User: What is the target, and where does the binder sit on it?

Target: MNMSANLNPRPVSVSFVEMDEIVQPSDLNINGSIFGGYLMSLMDKAGGISAFKHCGVNVVTVSVDQLVFKNPAPAGTVLSVKASVNRAFHTSMEVGILVTGLKPGESKETKLCSAYITYVAIGADGRPIPVPPSLPETPEQIRRFREAEVRRSARLALAERLAAQQ

Starting binder: SFVQGVINYLRKYGADEYVPELEALRDRLEAGGDQAEIREELDRADLRYFDAVEKEIKRREAAQ

Computed backbone of the complex, before any changes:
Amino acid sequence: MNMSANLNPRPVSVSFVEMDEIVQPSDLNINGSIFGGYLMSLMDKAGGISAFKHCGVNVVTVSVDQLVFKNPAPAGTVLSVKASVNRAFHTSMEVGILVTGLKPGESKETKLCSAYITYVAIGADGRPIPVPPSLPETPEQIRRFREAEVRRSARLALAERLAAQQ
Amino acid sequence: SFVQGVINYLRKYGADEYVPELEALRDRLEAGGDQAEIREELDRADLRYFDAVEKEIKRREAAQ
Repeated sequence: MNMSANLNPRPVSVSFVEMDEIVQPSDLNINGSIFGGYLMSLMDKAGGISAFKHCGVNVVTVSVDQLVFKNPAPAGTVLSVKASVNRAFHTSMEVGILVTGLKPGESKETKLCSAYITYVAIGADGRPIPVPPSLPETPEQIRRFREAEVRRSARLALAERLAAQQ
Repeated sequence: SFVQGVINYLRKYGADEYVPELEALRDRLEAGGDQAEIREELDRADLRYFDAVEKEIKRREAAQ
């Protein structure tokens, strides 16, 4: 298993992932909507692959931010799960994941779910290791890069606040 | 070095005003400076140079 010895910065586009799935009846809850756990597993898979493409080593999931289930989807919906690294920090990467669906009989996709998942690169000893910087090259990628800092700052501030109350 | 890669990126997008600061970081890294410390300094600097990079990307898009 190769650790990343090359920390040369990589463009955000290296981390792009797109996965297609079709919703089966077994993927639905009793209300006829996709199980949230099933969607989360798809998003974590796509996000982990995206982080791996960026850093070249095994990653572990450490947190999920702003998981939002927007719309239900019936069986037969074709899912598109898209992921890319918003920002790489020292040993961690925030990946943005968007799930859209094309429902049977409809002509346009709708947003079903989104989340931001933080992954940490791990070495052979299971400890965090450095990852390459990410390089945004479009206005949208720069916006996502900046927003990742906002989410990280909020996570750290909340952790500090809760620790201070103990 | 990872610092040289960011320098190249800044030059690509016309953010040359930040290059001397990063060259100092690169020189420290090549002189055996602490890699984690230098990466942390680079990461703290990125908000300043991404403002410049974004302006240049938008300027190029508007000129097309």

Model: It is a putative bacterial enzyme, or possibly one domain of it. The site combines loops around Leu7, Phe89 and Pro130 to Thr138, a strand bearing Arg87, and a helix presenting Pro139, Ile142, Phe145 and Arg146. The 64-residue minibinder meets it with its first and third helices. All structures and outcomes here are computed, with none measured experimentally. Each swap alters the parent, meaning the best binder so far.

User: Binder Glu54, in the third helix, lies against target Ile142 and forms a salt bridge with Arg146. Is binding better after Glu54→Arg, or not?

Model: Not. It's predicted to be far worse. Arginine still touches Ile142, but the bridge is gone, and its positive charge probably repels Arg146.

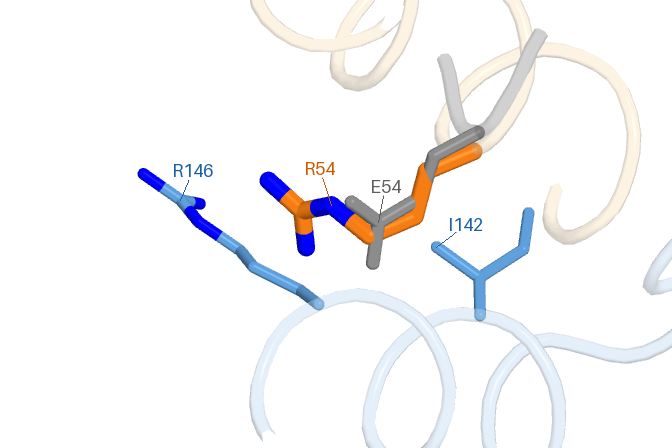
Glu54→Arg beside Ile142 and Arg146, with the old side chain gray, the new one orange and target residues blue. Throughout, dashed lines are the polar contacts of just the one model drawn; the discussion ignores those that don't recur across predictions.

User: In the first helix, Tyr9 rests on target Leu135 and hydrogen-bonds to the Pro136 backbone. Does Tyr9→Met make a better or a worse binder?

Model: A much worse one, by prediction, with no reliable placement on the target. Methionine keeps some hydrophobic bulk but probably cannot replace the ring and its hydrogen-bonding hydroxyl.

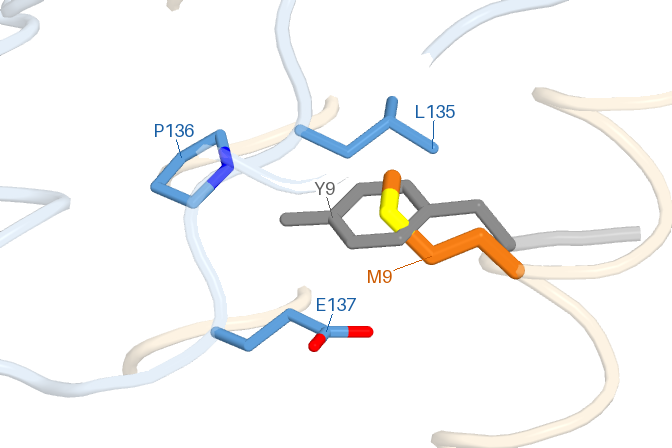
Tyr9→Met overlaid on the parent's pose, near target Leu135, Pro136 and Glu137.

User: Arg39, in the third helix, hydrogen-bonds to the backbone of target Phe89 and Val131 and touches His90 and Pro133. How would Arg39→Glu change the interaction?

Model: It is expected to weaken it greatly. The binder adopts another pose, with Glu39 pairing with target Arg152. Backbone carbonyls need hydrogen-bond donors, so a carboxylate likely cannot hold the original spot.

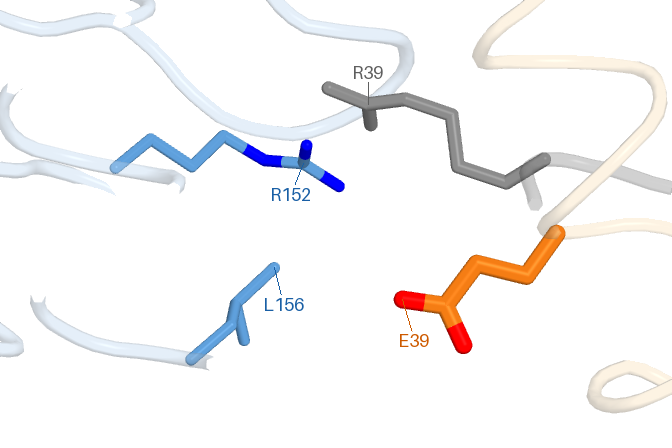
Arg39→Glu near target Arg152 and Leu156, with the parent overlaid on the new pose.

User: Back at Glu54, with its Ile142 contact and Arg146 bridge, is binding better after Glu54→Met?

Model: No, the prediction is far worse. Methionine touches target Pro139 and Ile142 but forms no bridge. Since a neutral residue also suffers, losing the attraction to Arg146 seems costly even without repulsion.

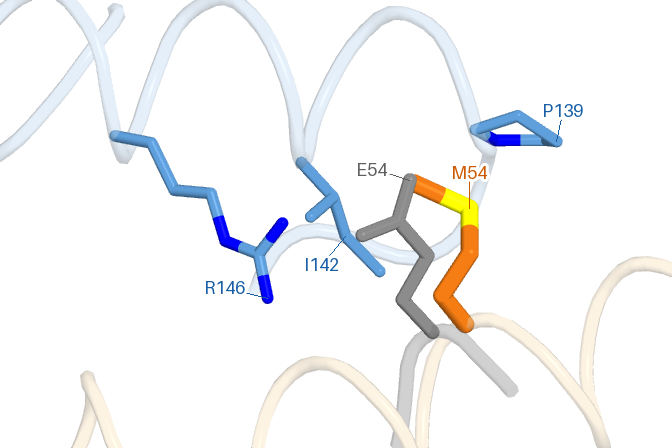
Glu54→Met with target Pro139, Ile142 and Arg146.

User: Phe50, in the third helix, sits against target Pro136 and Phe145. Does Phe50→Leu give a better or a worse binder?

Model: A better one in the predictions, and it becomes the parent. Leucine keeps Phe145 and gives up Pro136, while binder Tyr13 gains a hydrogen bond to target Glu137. The smaller hydrophobic side chain may let the helices settle more comfortably.

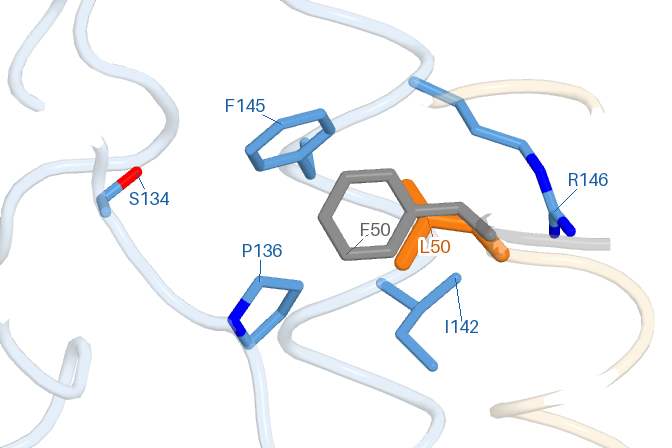
Phe50→Leu among target Ser134, Pro136, Ile142, Phe145 and Arg146.

User: Tyr9 now touches both target Leu135 and Pro136, keeping its backbone hydrogen bond. What would Tyr9→Glu do to the interaction?

Model: It would weaken it sharply, according to the modelling, which finds no convincing pose. Like methionine, glutamate lacks the ring and hydroxyl, and its charge probably suits this nonpolar patch poorly.

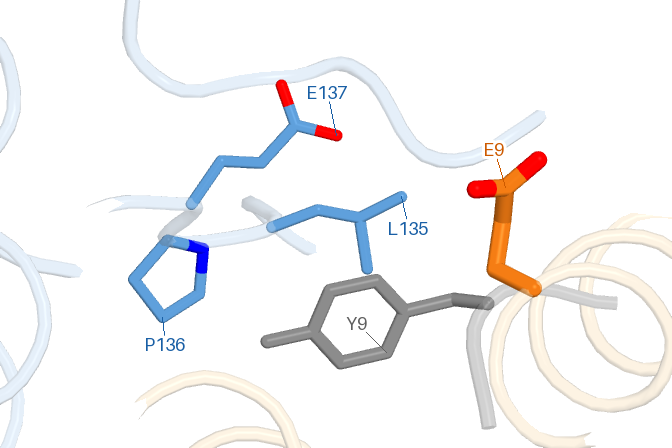
Tyr9→Glu overlaid on the parent's pose, beside target Leu135, Pro136 and Glu137.

User: Tyr13, in the first helix, leans on target Glu137 and hydrogen-bonds to it. Is binding better after Tyr13→Met, or not?

Model: Not. It's computed to be worse. Methionine still touches Glu137 but loses the hydrogen bond. Elsewhere some contacts form and others go, including binder Asp43's backbone hydrogen bond with target Arg87, so the cost may be partly indirect.

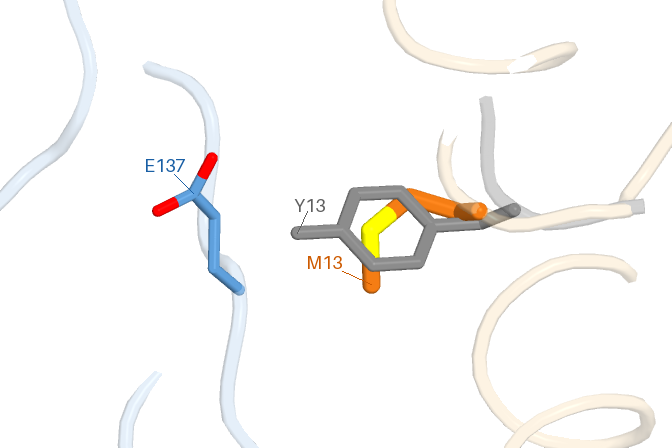
Tyr13→Met next to target Glu137.

User: Would Glu54→Tyr, replacing the residue that touches target Ile142 and pairs with Arg146, make a better or a worse binder?

Model: A worse predicted binder. The ring reaches target Pro139 and Ile142, but the salt bridge disappears. That loss is common to all three replacements, suggesting that the negative charge matters more than added nonpolar contact.

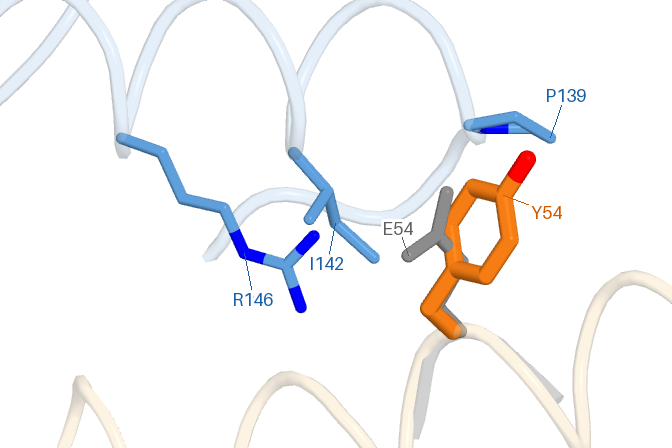
Glu54→Tyr with target Pro139, Ile142 and Arg146.

User: How would Arg39→His change things, given arginine's bonds to the target's Phe89 and Val131 backbone?

Model: It would greatly weaken the modelled interaction. Histidine keeps only the contact with target His90, and binder Glu61 leaves target Pro139. Histidine can donate a hydrogen bond but is probably too short to bridge those backbone groups.

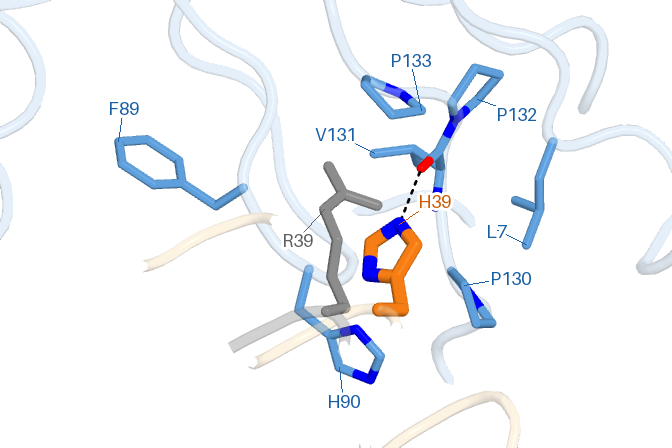
Arg39→His amid target Leu7, Phe89, His90 and Pro130 to Pro133.

User: Lys12, in the first helix, forms a salt bridge with target Glu137. Is binding better after Lys12→Phe?

Model: Not better; it's predicted to be about the same, so the parent stays. Phenylalanine finds no lasting partner, and binder Tyr13's hydrogen bond to Glu137 also goes. Neither link to Glu137 appears indispensable.

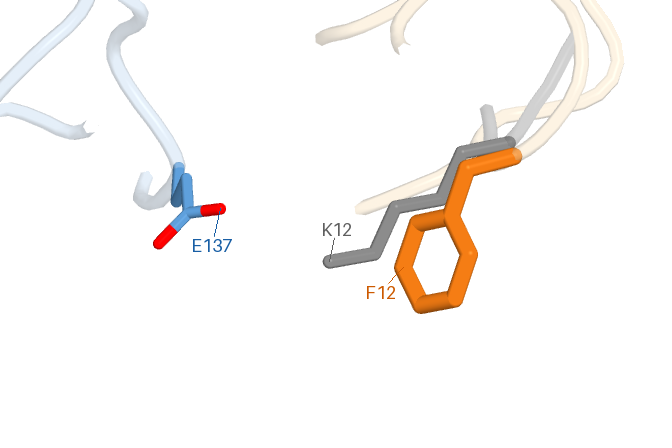
Lys12→Phe beside target Glu137.

User: Leu42, in the third helix, only grazes target Pro133. Does Leu42→Lys make a better or a worse binder?

Model: A far worse one, computationally, with no dependable pose. So light a contact hardly explains that. Lysine may bring charge into a sheltered spot or disturb the binder's own core.

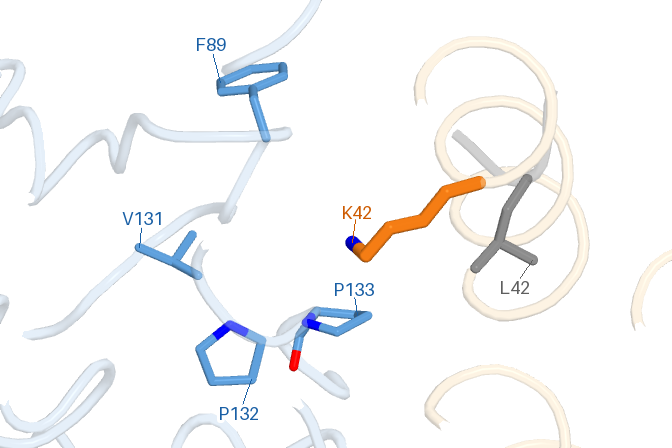
Leu42→Lys overlaid on the parent's pose, near target Phe89, Val131, Pro132 and Pro133.

User: Gly5, in the first helix, just brushes target Pro9. How would Gly5→Phe change the interaction?

Model: It is expected to weaken it severely, and no trustworthy pose emerges. Glycine has no side chain, and the target may pass too close here to admit a ring.

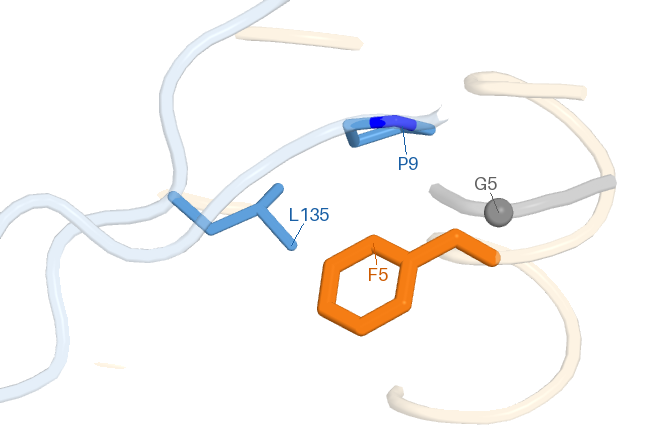
Gly5→Phe overlaid on the parent's pose, near target Pro9 and Leu135.

User: Asp51, in the third helix, also forms a salt bridge with target Arg146. Is binding better after Asp51→Tyr, or not?

Model: Not better; essentially unchanged in the predictions, and the swap isn't kept. Tyrosine lies against Arg146. That contact may offset the lost bridge, or binder Glu54 may supply enough charge pairing already.

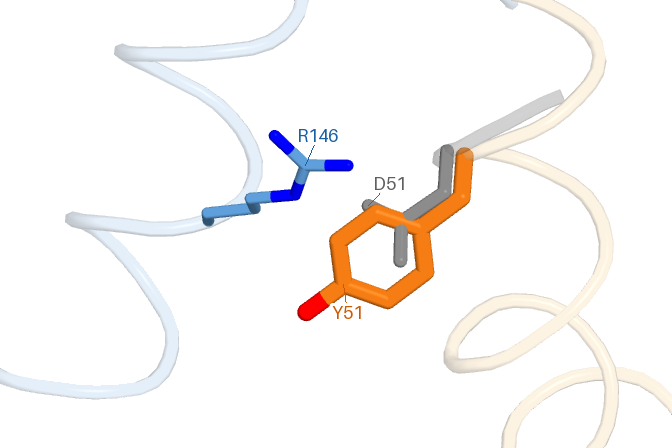
Asp51→Tyr against target Arg146.

User: Leu50 rests on target Phe145. Would Leu50→Gln give a better or a worse binder?

Model: A much worse one, as modelled. The binder shifts, and glutamine holds no consistent contact. It is close to leucine in size but polar, which suggests that Phe145 needs a hydrophobic partner.

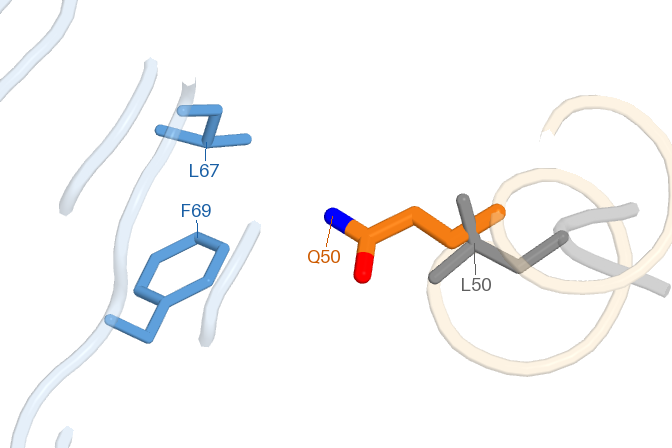
Leu50→Gln near target Leu67 and Phe69, with the parent overlaid on the new pose.

User: Returning to Gly5 and its faint contact with target Pro9, how would Gly5→Asn change the interaction?

Model: It would weaken predicted binding greatly. Asparagine hydrogen-bonds to target Asn8 and touches Pro9, but binder Phe2 loses target Pro133, and binder Tyr9 no longer rests on Pro136. Even a modest side chain seems to wedge the helix away.

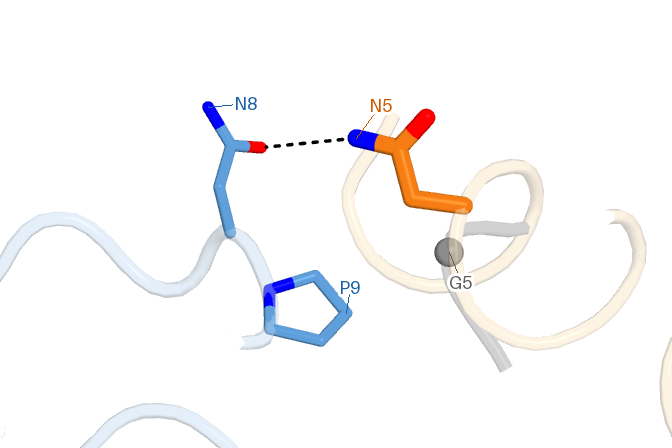
Gly5→Asn with target Asn8 and Pro9.

User: Phe2, at the start of the first helix, touches target Leu7 and Pro133. Is binding better after Phe2→Tyr?

Model: Not better; it's computed to be comparable, so the parent stands. Tyrosine keeps both contacts and adds target Pro9. The hydroxyl seems to fit without contributing much.

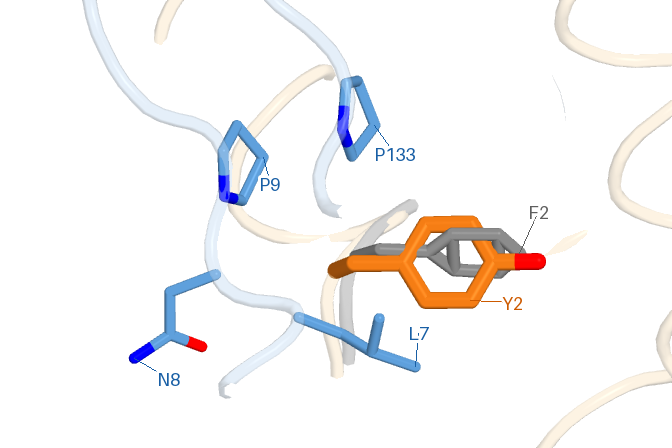
Phe2→Tyr among target Leu7, Asn8, Pro9 and Pro133.

User: Does Tyr13→Phe, at the residue that touches and hydrogen-bonds to target Glu137, make a better or a worse binder?

Model: A far worse one, by prediction. The pose moves, Phe13 has no stable partner, and binder Tyr9 loses its hold on target Pro136. Methionine and phenylalanine both lack the hydroxyl, so it may help position this helix. That is uncertain, since Lys12→Phe loses the same hydrogen bond without evident cost.

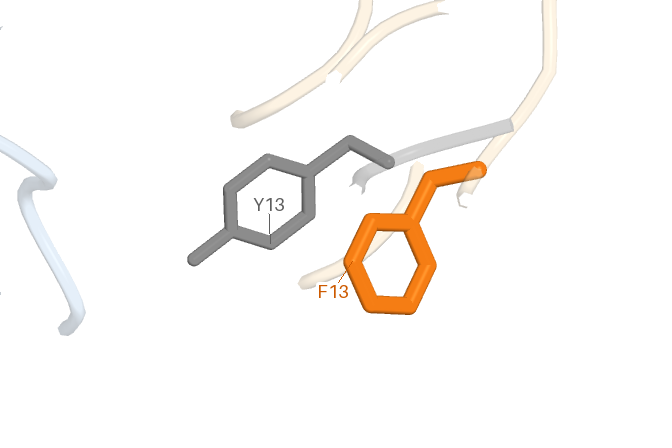
Tyr13→Phe with the parent overlaid on the new pose and no target residue near enough to draw.

User: How would Phe2→Glu change the interaction, replacing the ring against target Leu7 and Pro133?

Model: It is predicted to strengthen it, and this design becomes the parent. Glutamate keeps both contacts. New hydrogen bonds join binder Ser1's backbone to target Asn8 and binder Gln35 to target His90, while binder Leu50 reaches target Ile142. Glutamate forms no salt bridge, so the gain may come from slight reseating, or from its charge stabilizing the helix's amino end.

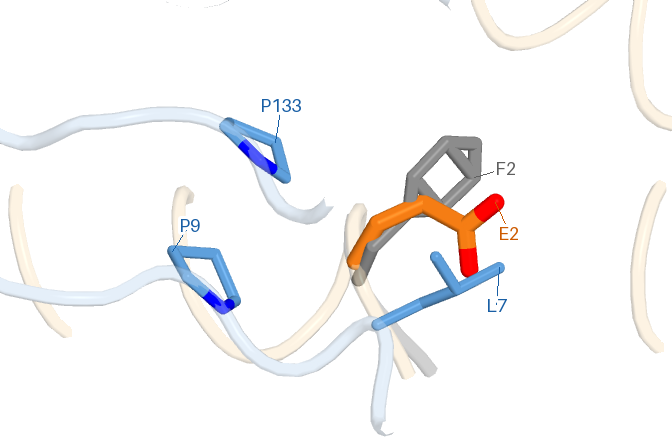
Phe2→Glu with target Leu7, Pro9 and Pro133.

User: Which design is best overall?

Model: The one carrying Phe2→Glu + Phe50→Leu. It is predicted to bind far better than the starting binder, with a confidently modelled interface.

Final binder: SEVQGVINYLRKYGADEYVPELEALRDRLEAGGDQAEIREELDRADLRYLDAVEKEIKRREAAQ

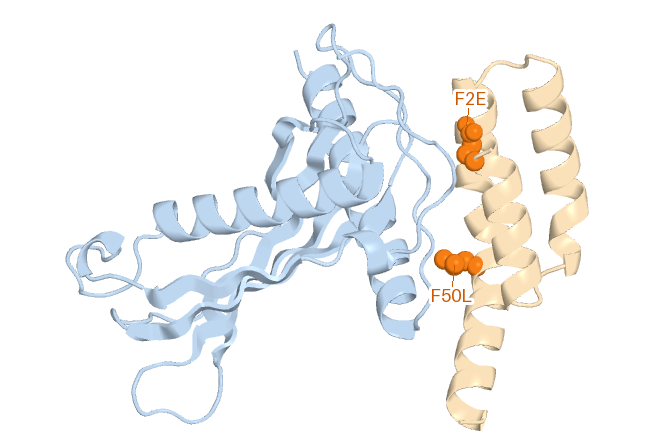
The final complex, with the target pale blue, the binder pale orange and the changed side chains as orange spheres.

User: What does this target want from a binder?

Model: On the binder's third helix, the predictions favor a long hydrogen-bond donor, Arg39, for the target's Phe89 and Val131 backbone, and an acid, Glu54, for target Arg146. Between them, position 50 needs a hydrophobic side chain against target Phe145, with leucine preferred to phenylalanine. Binder Asp46 also pairs with target Arg87, though no swap probes its importance.

On the first helix, they favor Tyr9 along target Leu135 and Pro136, Tyr13 beside target Glu137, and glycine at position 5, where space looks tight. Position 2 does better with glutamate than with either ring, while positions 12 and 51 each tolerate an aromatic replacement.

They argue against shortening or reversing the charge of Arg39, removing the acid at 54, replacing either tyrosine, enlarging Gly5, and putting lysine at 42 or glutamine at 50.